# Reshaping a nanobody's interface with a DJ-1/PfpI family protein

The surface covered by this nanobody (VHH) consists of one face of a helix, the loop that follows it, and parts of neighboring strands and loops. It belongs to a DJ-1/PfpI family protein from Campylobacterales, and the sequence shown may be a single domain of that protein.

Target: MARVCVPLAKGFEEIEAVSLIDVMRRGGIDVVVAGVNEELVTGANGITLKADTDIKYVIADDLDMIVLPGGWDGTYALAENPTVQQLLKEMQAKEKIVGAICAAP

Starting nanobody: EVQLVESGGGLVQPGGSLRLSCTASGMDAIFFVMGWYRQAPGNQRELAATILNAGVTNYADSVKGRFTISRDKNTVYLQMNSLKPEDTAVYYCHLESLGRDFSVSDYWGQGTQVTVSS

Residues are numbered sequentially along each chain, not by an antibody numbering scheme. At the start, the nanobody's CDR3 lies along the target helix from I15 to R26, and CDR1 meets target L20, V23 and M24. CDR2 covers the loop at target G27 to I29 and reaches the strand residues M65 and I97.

All structures and binding outcomes here are computational predictions, and none has been measured. Each mutant is made from the running best and compared with it, and a substitution is carried forward only if the modelled interface improves.

## 1. E96W

Nanobody E96, in CDR3, rests against target V23 and R26 and forms a salt bridge with the arginine. With tryptophan in its place, the modelled interface deteriorates sharply.

The mutant has no reliable predicted binding arrangement, so its contacts cannot be read. The large, rigid indole may simply be too bulky to sit against the helix.

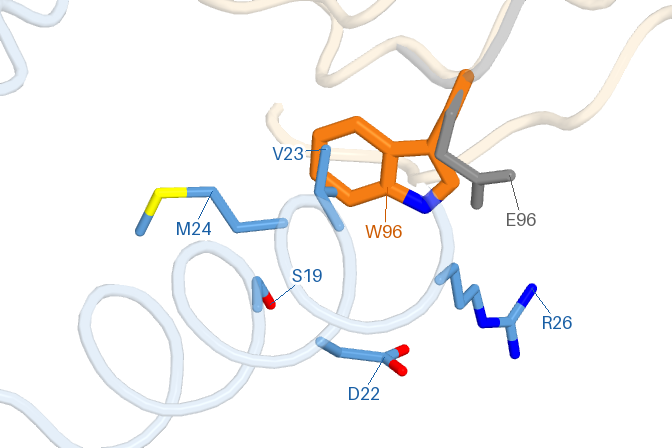
E96W overlaid on the earlier design's pose near target V23 and R26, with the old side chain in gray, the new one in orange and target residues in blue. Only one of the repeated predictions is pictured each time, with dashes for its possible hydrogen bonds; the text goes by what most predictions agree on, which may be fewer bonds.

## 2. L52D

In CDR2, nanobody L52 lies against target I29, and this substitution turns it into aspartate. The calculation strongly disfavors the mutant.

No dependable model of the complex emerges. A carboxylate is costly to remove from water, and the hydrophobic isoleucine probably offers nothing in return.

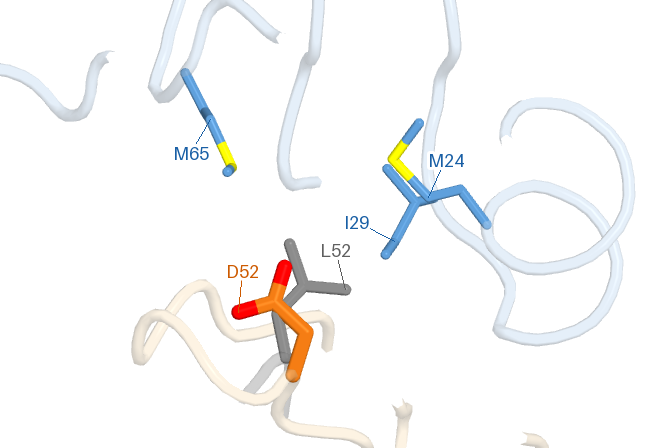
L52D overlaid on the earlier design's pose, with target M24, I29 and M65.

## 3. V33S

Nanobody V33, in CDR1, only grazes target V23, G27 and I29. Serine here makes the modelled interface deteriorate severely.

The nanobody can no longer be placed with confidence. Such light contacts hardly explain so large an effect, though valine may fill a nonpolar gap or support the neighboring CDR2.

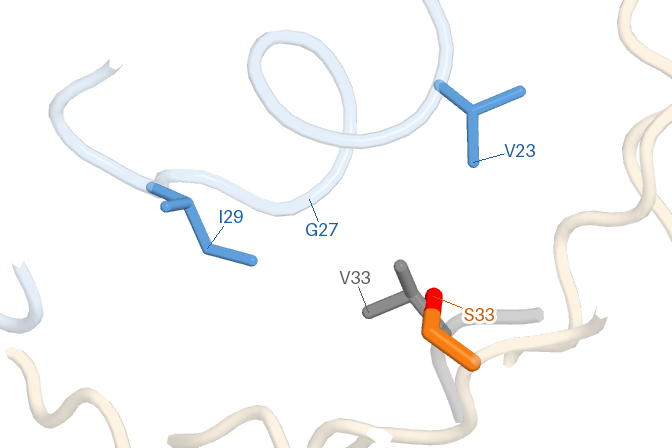
V33S overlaid on the earlier design's pose, with target V23, G27 and I29.

## 4. E96Y

Tyrosine now replaces nanobody E96, the glutamate that touches target V23 and pairs with R26. The modelled interface is essentially unchanged, and the starting design remains the running best.

Y96 lies against target R26 and G27. Besides the glutamate's salt bridge, the one from nanobody D106 to R26 disappears, as does the packing of nanobody T50 on G27. The ring's contacts may offset these losses, which suggests that position 96 need not be charged.

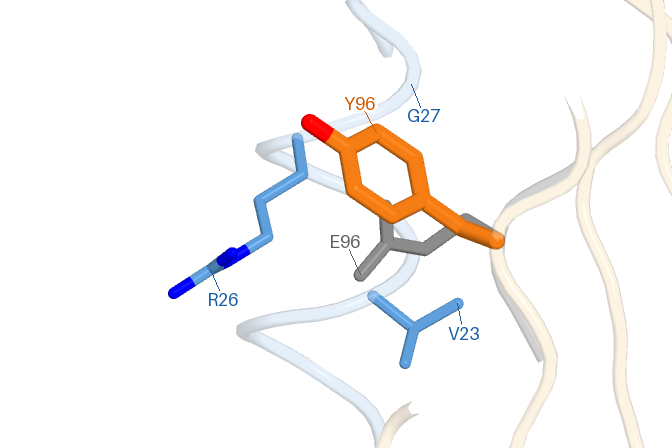
E96Y beside target V23, R26 and G27.

## 5. T50E

Nanobody T50, in CDR2, sits against target G27 and hydrogen-bonds to its backbone. Glutamate at this position is heavily disfavored by the calculation.

The prediction settles on no trustworthy complex. Glycine lets a partner approach the backbone closely, probably leaving little room for a long side chain. A carboxylate also cannot donate a hydrogen bond as threonine's hydroxyl can.

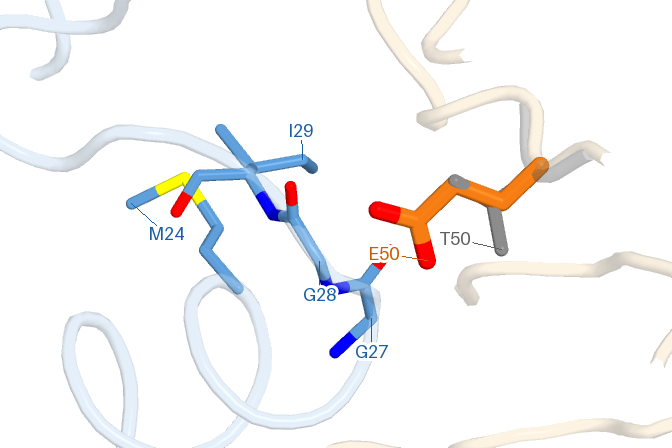
T50E overlaid on the earlier design's pose, with target G27, G28 and I29.

## 6. F102V

Nanobody F102, in CDR3, contacts target I15, E16, I101 and A103, while its backbone hydrogen-bonds to S19. When it becomes valine, the modelled interface improves, and F102V enters the running best.

V102 keeps the hydrogen bond and the contacts with I15 and E16 but gives up I101 and A103. Elsewhere, nanobody V33 settles against target G27 as T50 stops packing there, and nanobody N58 gains contact with target A2 and I29. The smaller side chain may allow the whole nanobody to shift a little.

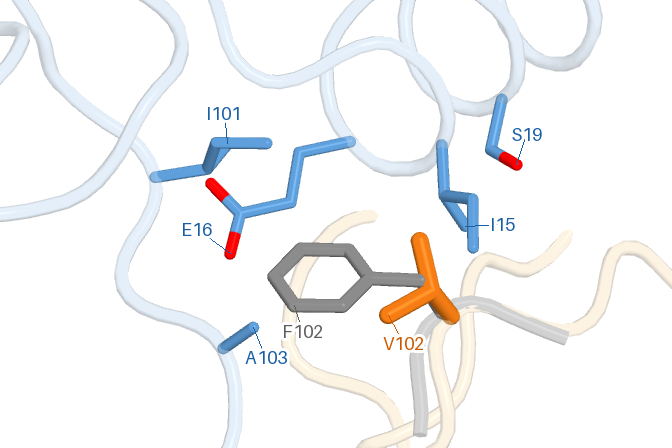
F102V among target I15, E16, S19, I101 and A103.

## 7. E96P

In the new running best, nanobody E96 still lies against target V23 and R26. Substituting proline causes a steep deterioration of the modelled interface.

No convincing binding geometry is found. Proline restricts the backbone and lacks an amide hydrogen, so it may distort the base of CDR3.

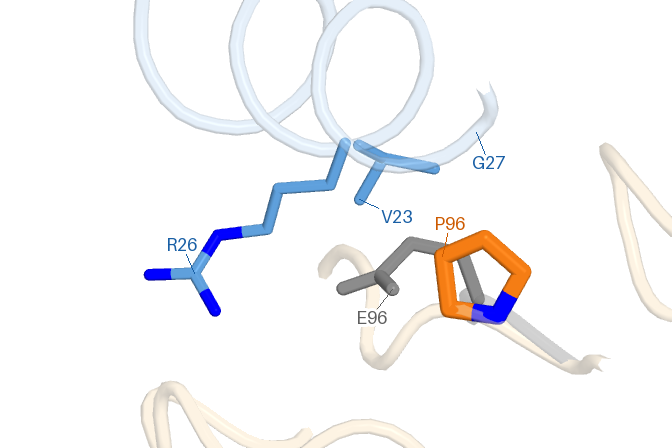
E96P overlaid on the earlier design's pose, with target V23, R26 and G27.

## 8. N58K

Nanobody N58, in CDR2, hydrogen-bonds to the backbone of target A2 and G28 and touches A2 and I29. The calculation favors lysine here, so the running best becomes N58K/F102V.

K58 trades those interactions for contact and a salt bridge with target D30. Nanobody F31, V33 and T50 gain contacts with target M65, I29 and G28 respectively, while nanobody V56 loses target I97 and E96 loses V23. The likely benefit is that a long, positively charged side chain can reach the aspartate.

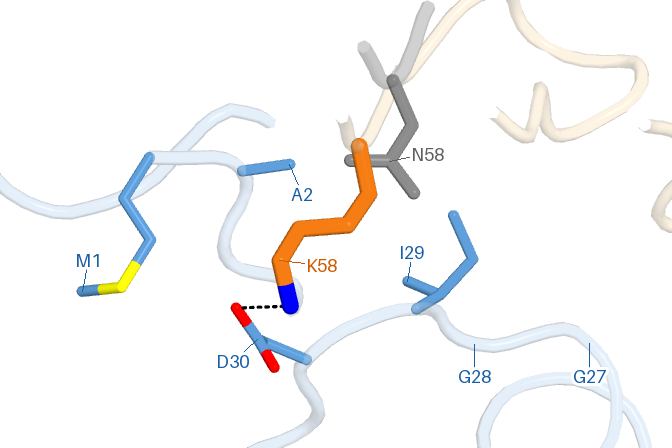
N58K with target A2, G28, I29 and D30.

## 9. F31M

The ring of nanobody F31, in CDR1, lies against target L20, V23, M24 and M65. With methionine instead, the modelled interface deteriorates greatly.

The mutant's position on the target becomes uncertain. Methionine is also hydrophobic, but its thin, flexible chain probably cannot cover this patch as a broad, rigid ring does.

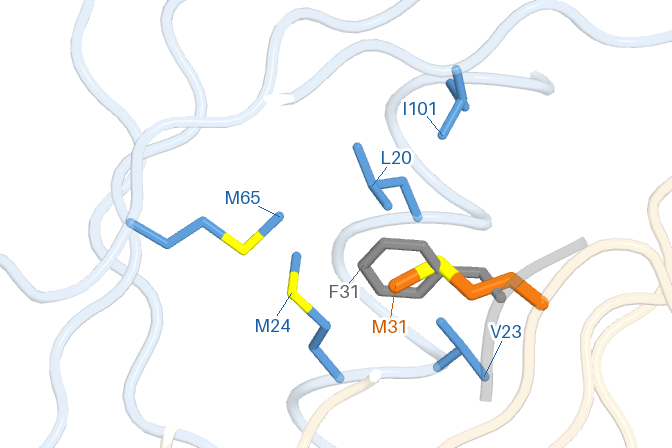
F31M overlaid on the earlier design's pose, with target L20, V23, M24 and M65.

## 10. V102F

Nanobody V102 touches target I15, E16 and S19 and makes a backbone hydrogen bond to S19. Restoring phenylalanine, now alongside K58, is strongly disfavored by the calculation.

No reliable complex is predicted. The starting design accommodated this ring, so it cannot be inherently too large. Its effect may depend on how the rest of the nanobody sits.

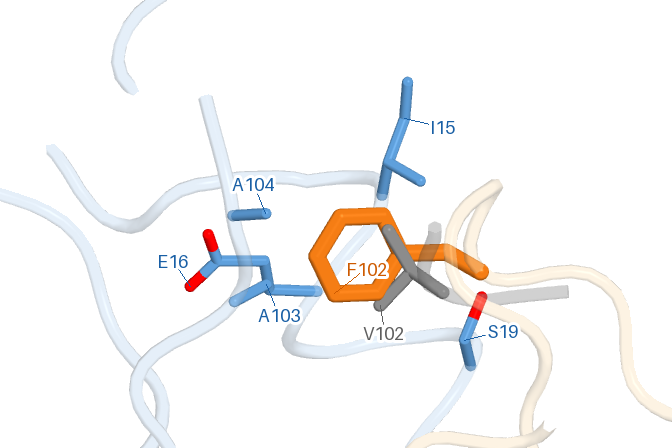
V102F overlaid on the earlier design's pose, with target I15, E16 and S19.

## 11. T50Q

Nanobody T50, which now hydrogen-bonds to the backbone of target G27 and leans on G28, is changed to glutamine. A severe deterioration of the modelled interface follows.

The binding arrangement is too uncertain to interpret. Glutamine is neutral and can donate hydrogen bonds, yet it fares as poorly as glutamate, suggesting that length is a problem regardless of charge.

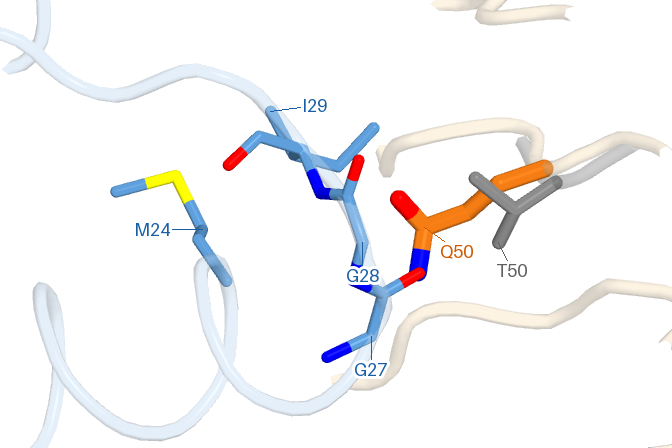
T50Q overlaid on the earlier design's pose, with target G27, G28 and I29.

## 12. S97I

In CDR3, nanobody S97 makes only glancing contact with target V23. The isoleucine mutant is disfavored by a wide margin in the calculation.

It yields no credible placement, and the old contact does not explain why. A larger, branched side chain might disturb the shape of CDR3.

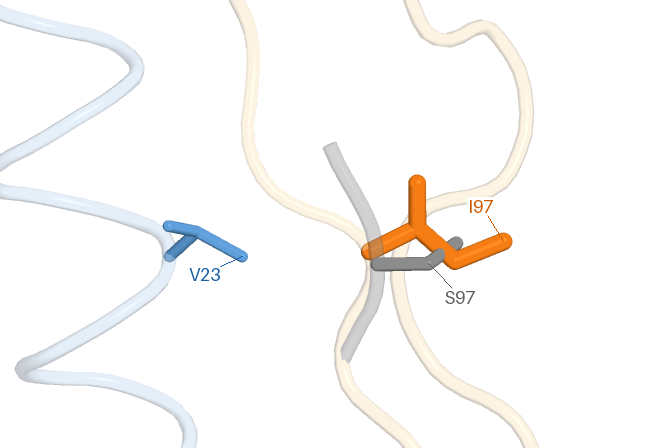
S97I overlaid on the earlier design's pose, with target V23.

## 13. L52Q

In the running best, nanobody L52 nestles against target M24 and M65. On substitution with glutamine, the modelled interface deteriorates sharply.

The complex cannot be modelled with confidence. As with aspartate, the likely cost is a polar group pressed against a nonpolar surface, this time without any charge.

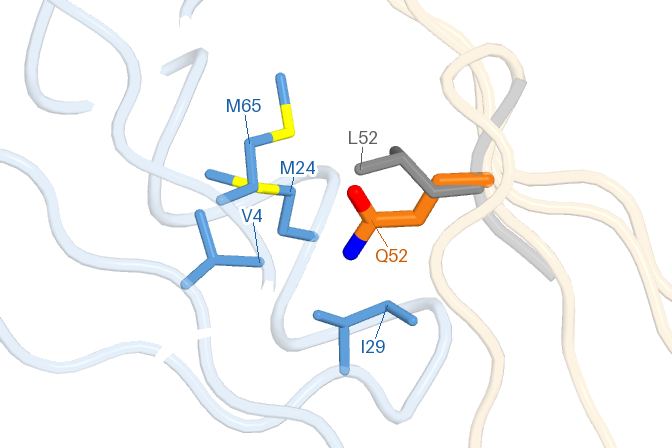
L52Q overlaid on the earlier design's pose, with target M24, I29 and M65.

## 14. L52F

Phenylalanine takes the place of the same nanobody leucine, against target M24 and M65. The calculation strongly disfavors it.

Again there is no dependable structure to inspect. Together, the substitutions at position 52 suggest that hydrophobicity alone is insufficient and that the space suits leucine's size and shape.

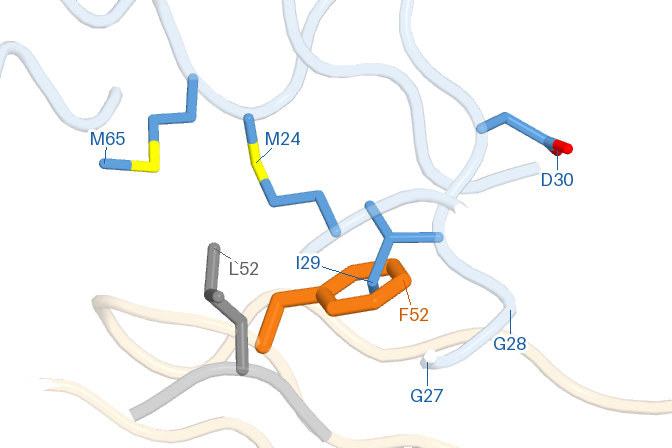
L52F overlaid on the earlier design's pose, with target M24, I29 and M65.

## 15. E96V

Nanobody E96 now lies against target R26 and G27, with no salt bridge. Valine improves the modelled interface, making N58K/E96V/F102V the running best.

V96 contacts target V23 and R26. Nanobody V104 also closes on R26, D106 regains its salt bridge to it, and T50 packs against G27 again. A compact nonpolar residue seems to suit V23 and the hydrocarbon stem of the arginine, leaving D106 to pair with the charge. Valine also avoids tryptophan's bulk and proline's backbone restrictions.

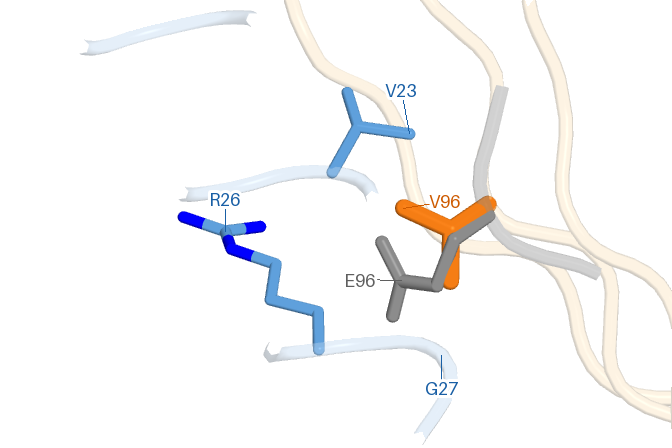
E96V beside target V23, R26 and G27.

## 16. T50N

Nanobody T50 touches target G27 and G28 and retains its hydrogen bond to the G27 backbone. With asparagine, the modelled interface deteriorates.

N50 preserves the hydrogen bond but not the packing on the glycines. Nanobody K58 gains a hydrogen bond to the G28 backbone but no longer packs against target D30, V56 loses target V4, and the salt bridge from D106 to target R26 breaks. Asparagine is shorter than glutamate or glutamine, which may explain its milder effect, but threonine's compact branched shape appears to fit best.

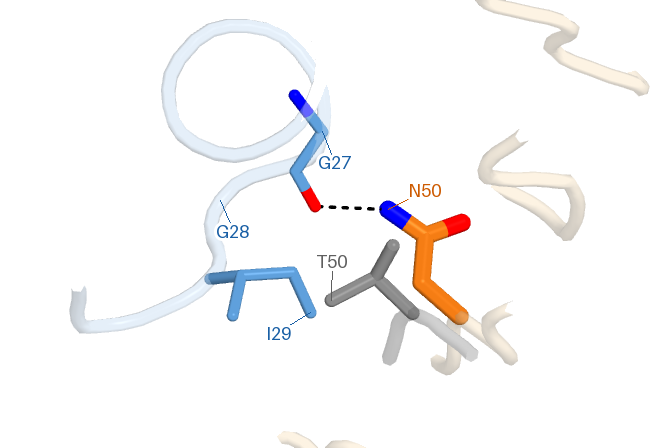
T50N with target G27, G28 and I29.

## 17. A54L

Nanobody A54, in CDR2, rests on the target strand residues M65 and I97. Leucine here is disfavored by the calculation.

L54 touches the same residues, while nanobody T50 loses its packing on target G27. The extra bulk brings no new partner and may nudge CDR2 out of place.

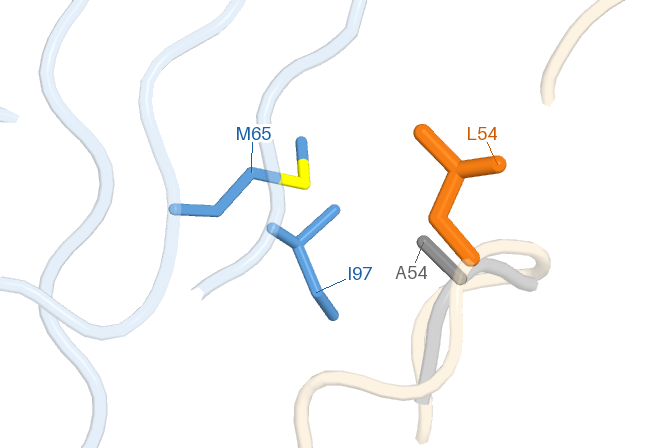
A54L against target M65 and I97.

## 18. V56Q

Nanobody V56, also in CDR2, contacts target V4, D64 and M65. Changing it to glutamine makes the modelled interface deteriorate greatly.

Q56 keeps D64 and M65 but exchanges V4 for I97. Nanobody T57 and K58 gain hydrogen bonds to the backbone of target A2 and G28 respectively. However, nanobody A54 loses both M65 and I97, and T50 loses G28. The longer polar side chain seems to displace CDR2, and the new hydrogen bonds apparently cannot repay the lost packing.

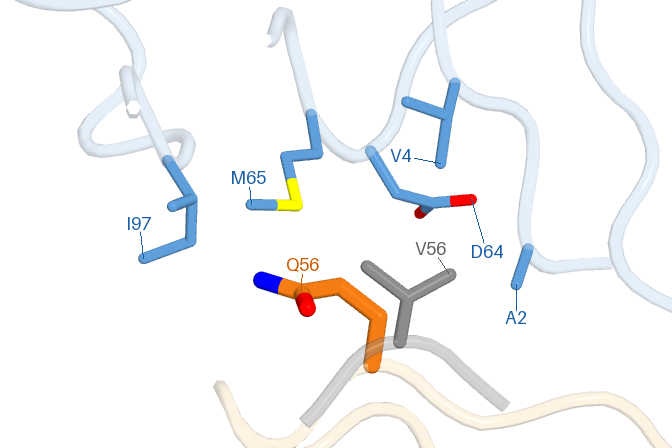
V56Q among target V4, D64, M65 and I97.

## 19. V102F

Nanobody V102 contacts target I15 and E16 and keeps its backbone hydrogen bond to S19. Phenylalanine returns once more, this time with both K58 and V96 present. The calculation shows no clear preference, so valine stays.

F102 retains those interactions and adds packing against target S19 and I101, without evident benefit. The same substitution was strongly disfavored before E96V, so its effect appears to depend on the rest of the design. The contacts do not reveal why.

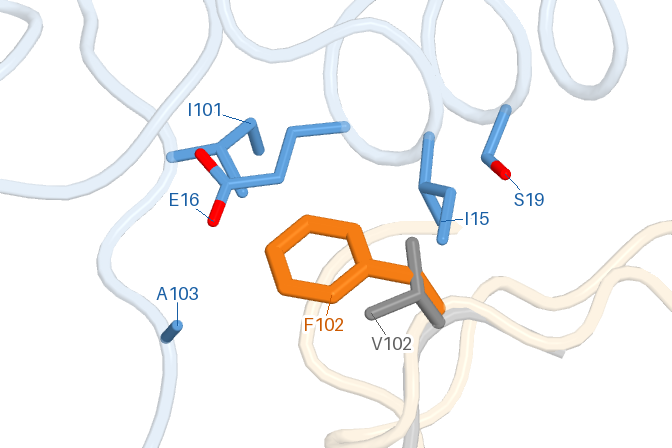
V102F among target I15, E16, S19 and I101.

## The resulting design

The best design overall carries N58K/E96V/F102V. Its modelled interface is confidently predicted and greatly improved over the start.

Final nanobody: EVQLVESGGGLVQPGGSLRLSCTASGMDAIFFVMGWYRQAPGNQRELAATILNAGVTKYADSVKGRFTISRDKNTVYLQMNSLKPEDTAVYYCHLVSLGRDVSVSDYWGQGTQVTVSS

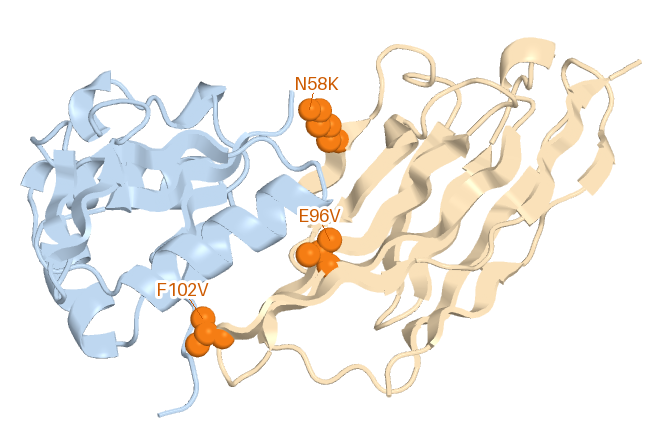
The whole final complex, with the target in pale blue, the nanobody in pale orange and the side chains that differ from the start as orange spheres.

## What this target wants from a binder

The predictions favor closely fitted nonpolar side chains over the target's hydrophobic patch, formed by V4, L20, V23, M24, I29, M65 and I97. In the nanobody, these are an aromatic ring at position 31, valines at 33 and 56, leucine at 52 and a small alanine at 54. Against target G27 and G28, they favor threonine at 50, which both packs and hydrogen-bonds to the backbone.

Along the helix, the modelled CDR3 lays V96, L98 and V104 over target S19, V23 and R26, and the backbone at position 102 hydrogen-bonds to S19. Valine at 102 is favored over phenylalanine or matches it, depending on the other residues. Charge is favored where it has a partner: lysine at 58 for target D30, with the original D106 pairing with target R26.

The predictions argue against polar replacements at nanobody positions 33, 52 and 56, methionine at 31, and larger side chains at 50, 52, 54 and 97. They also disfavor tryptophan and proline at 96. On this surface, the computed gains seem to come from side chains that fit without displacing their neighbors.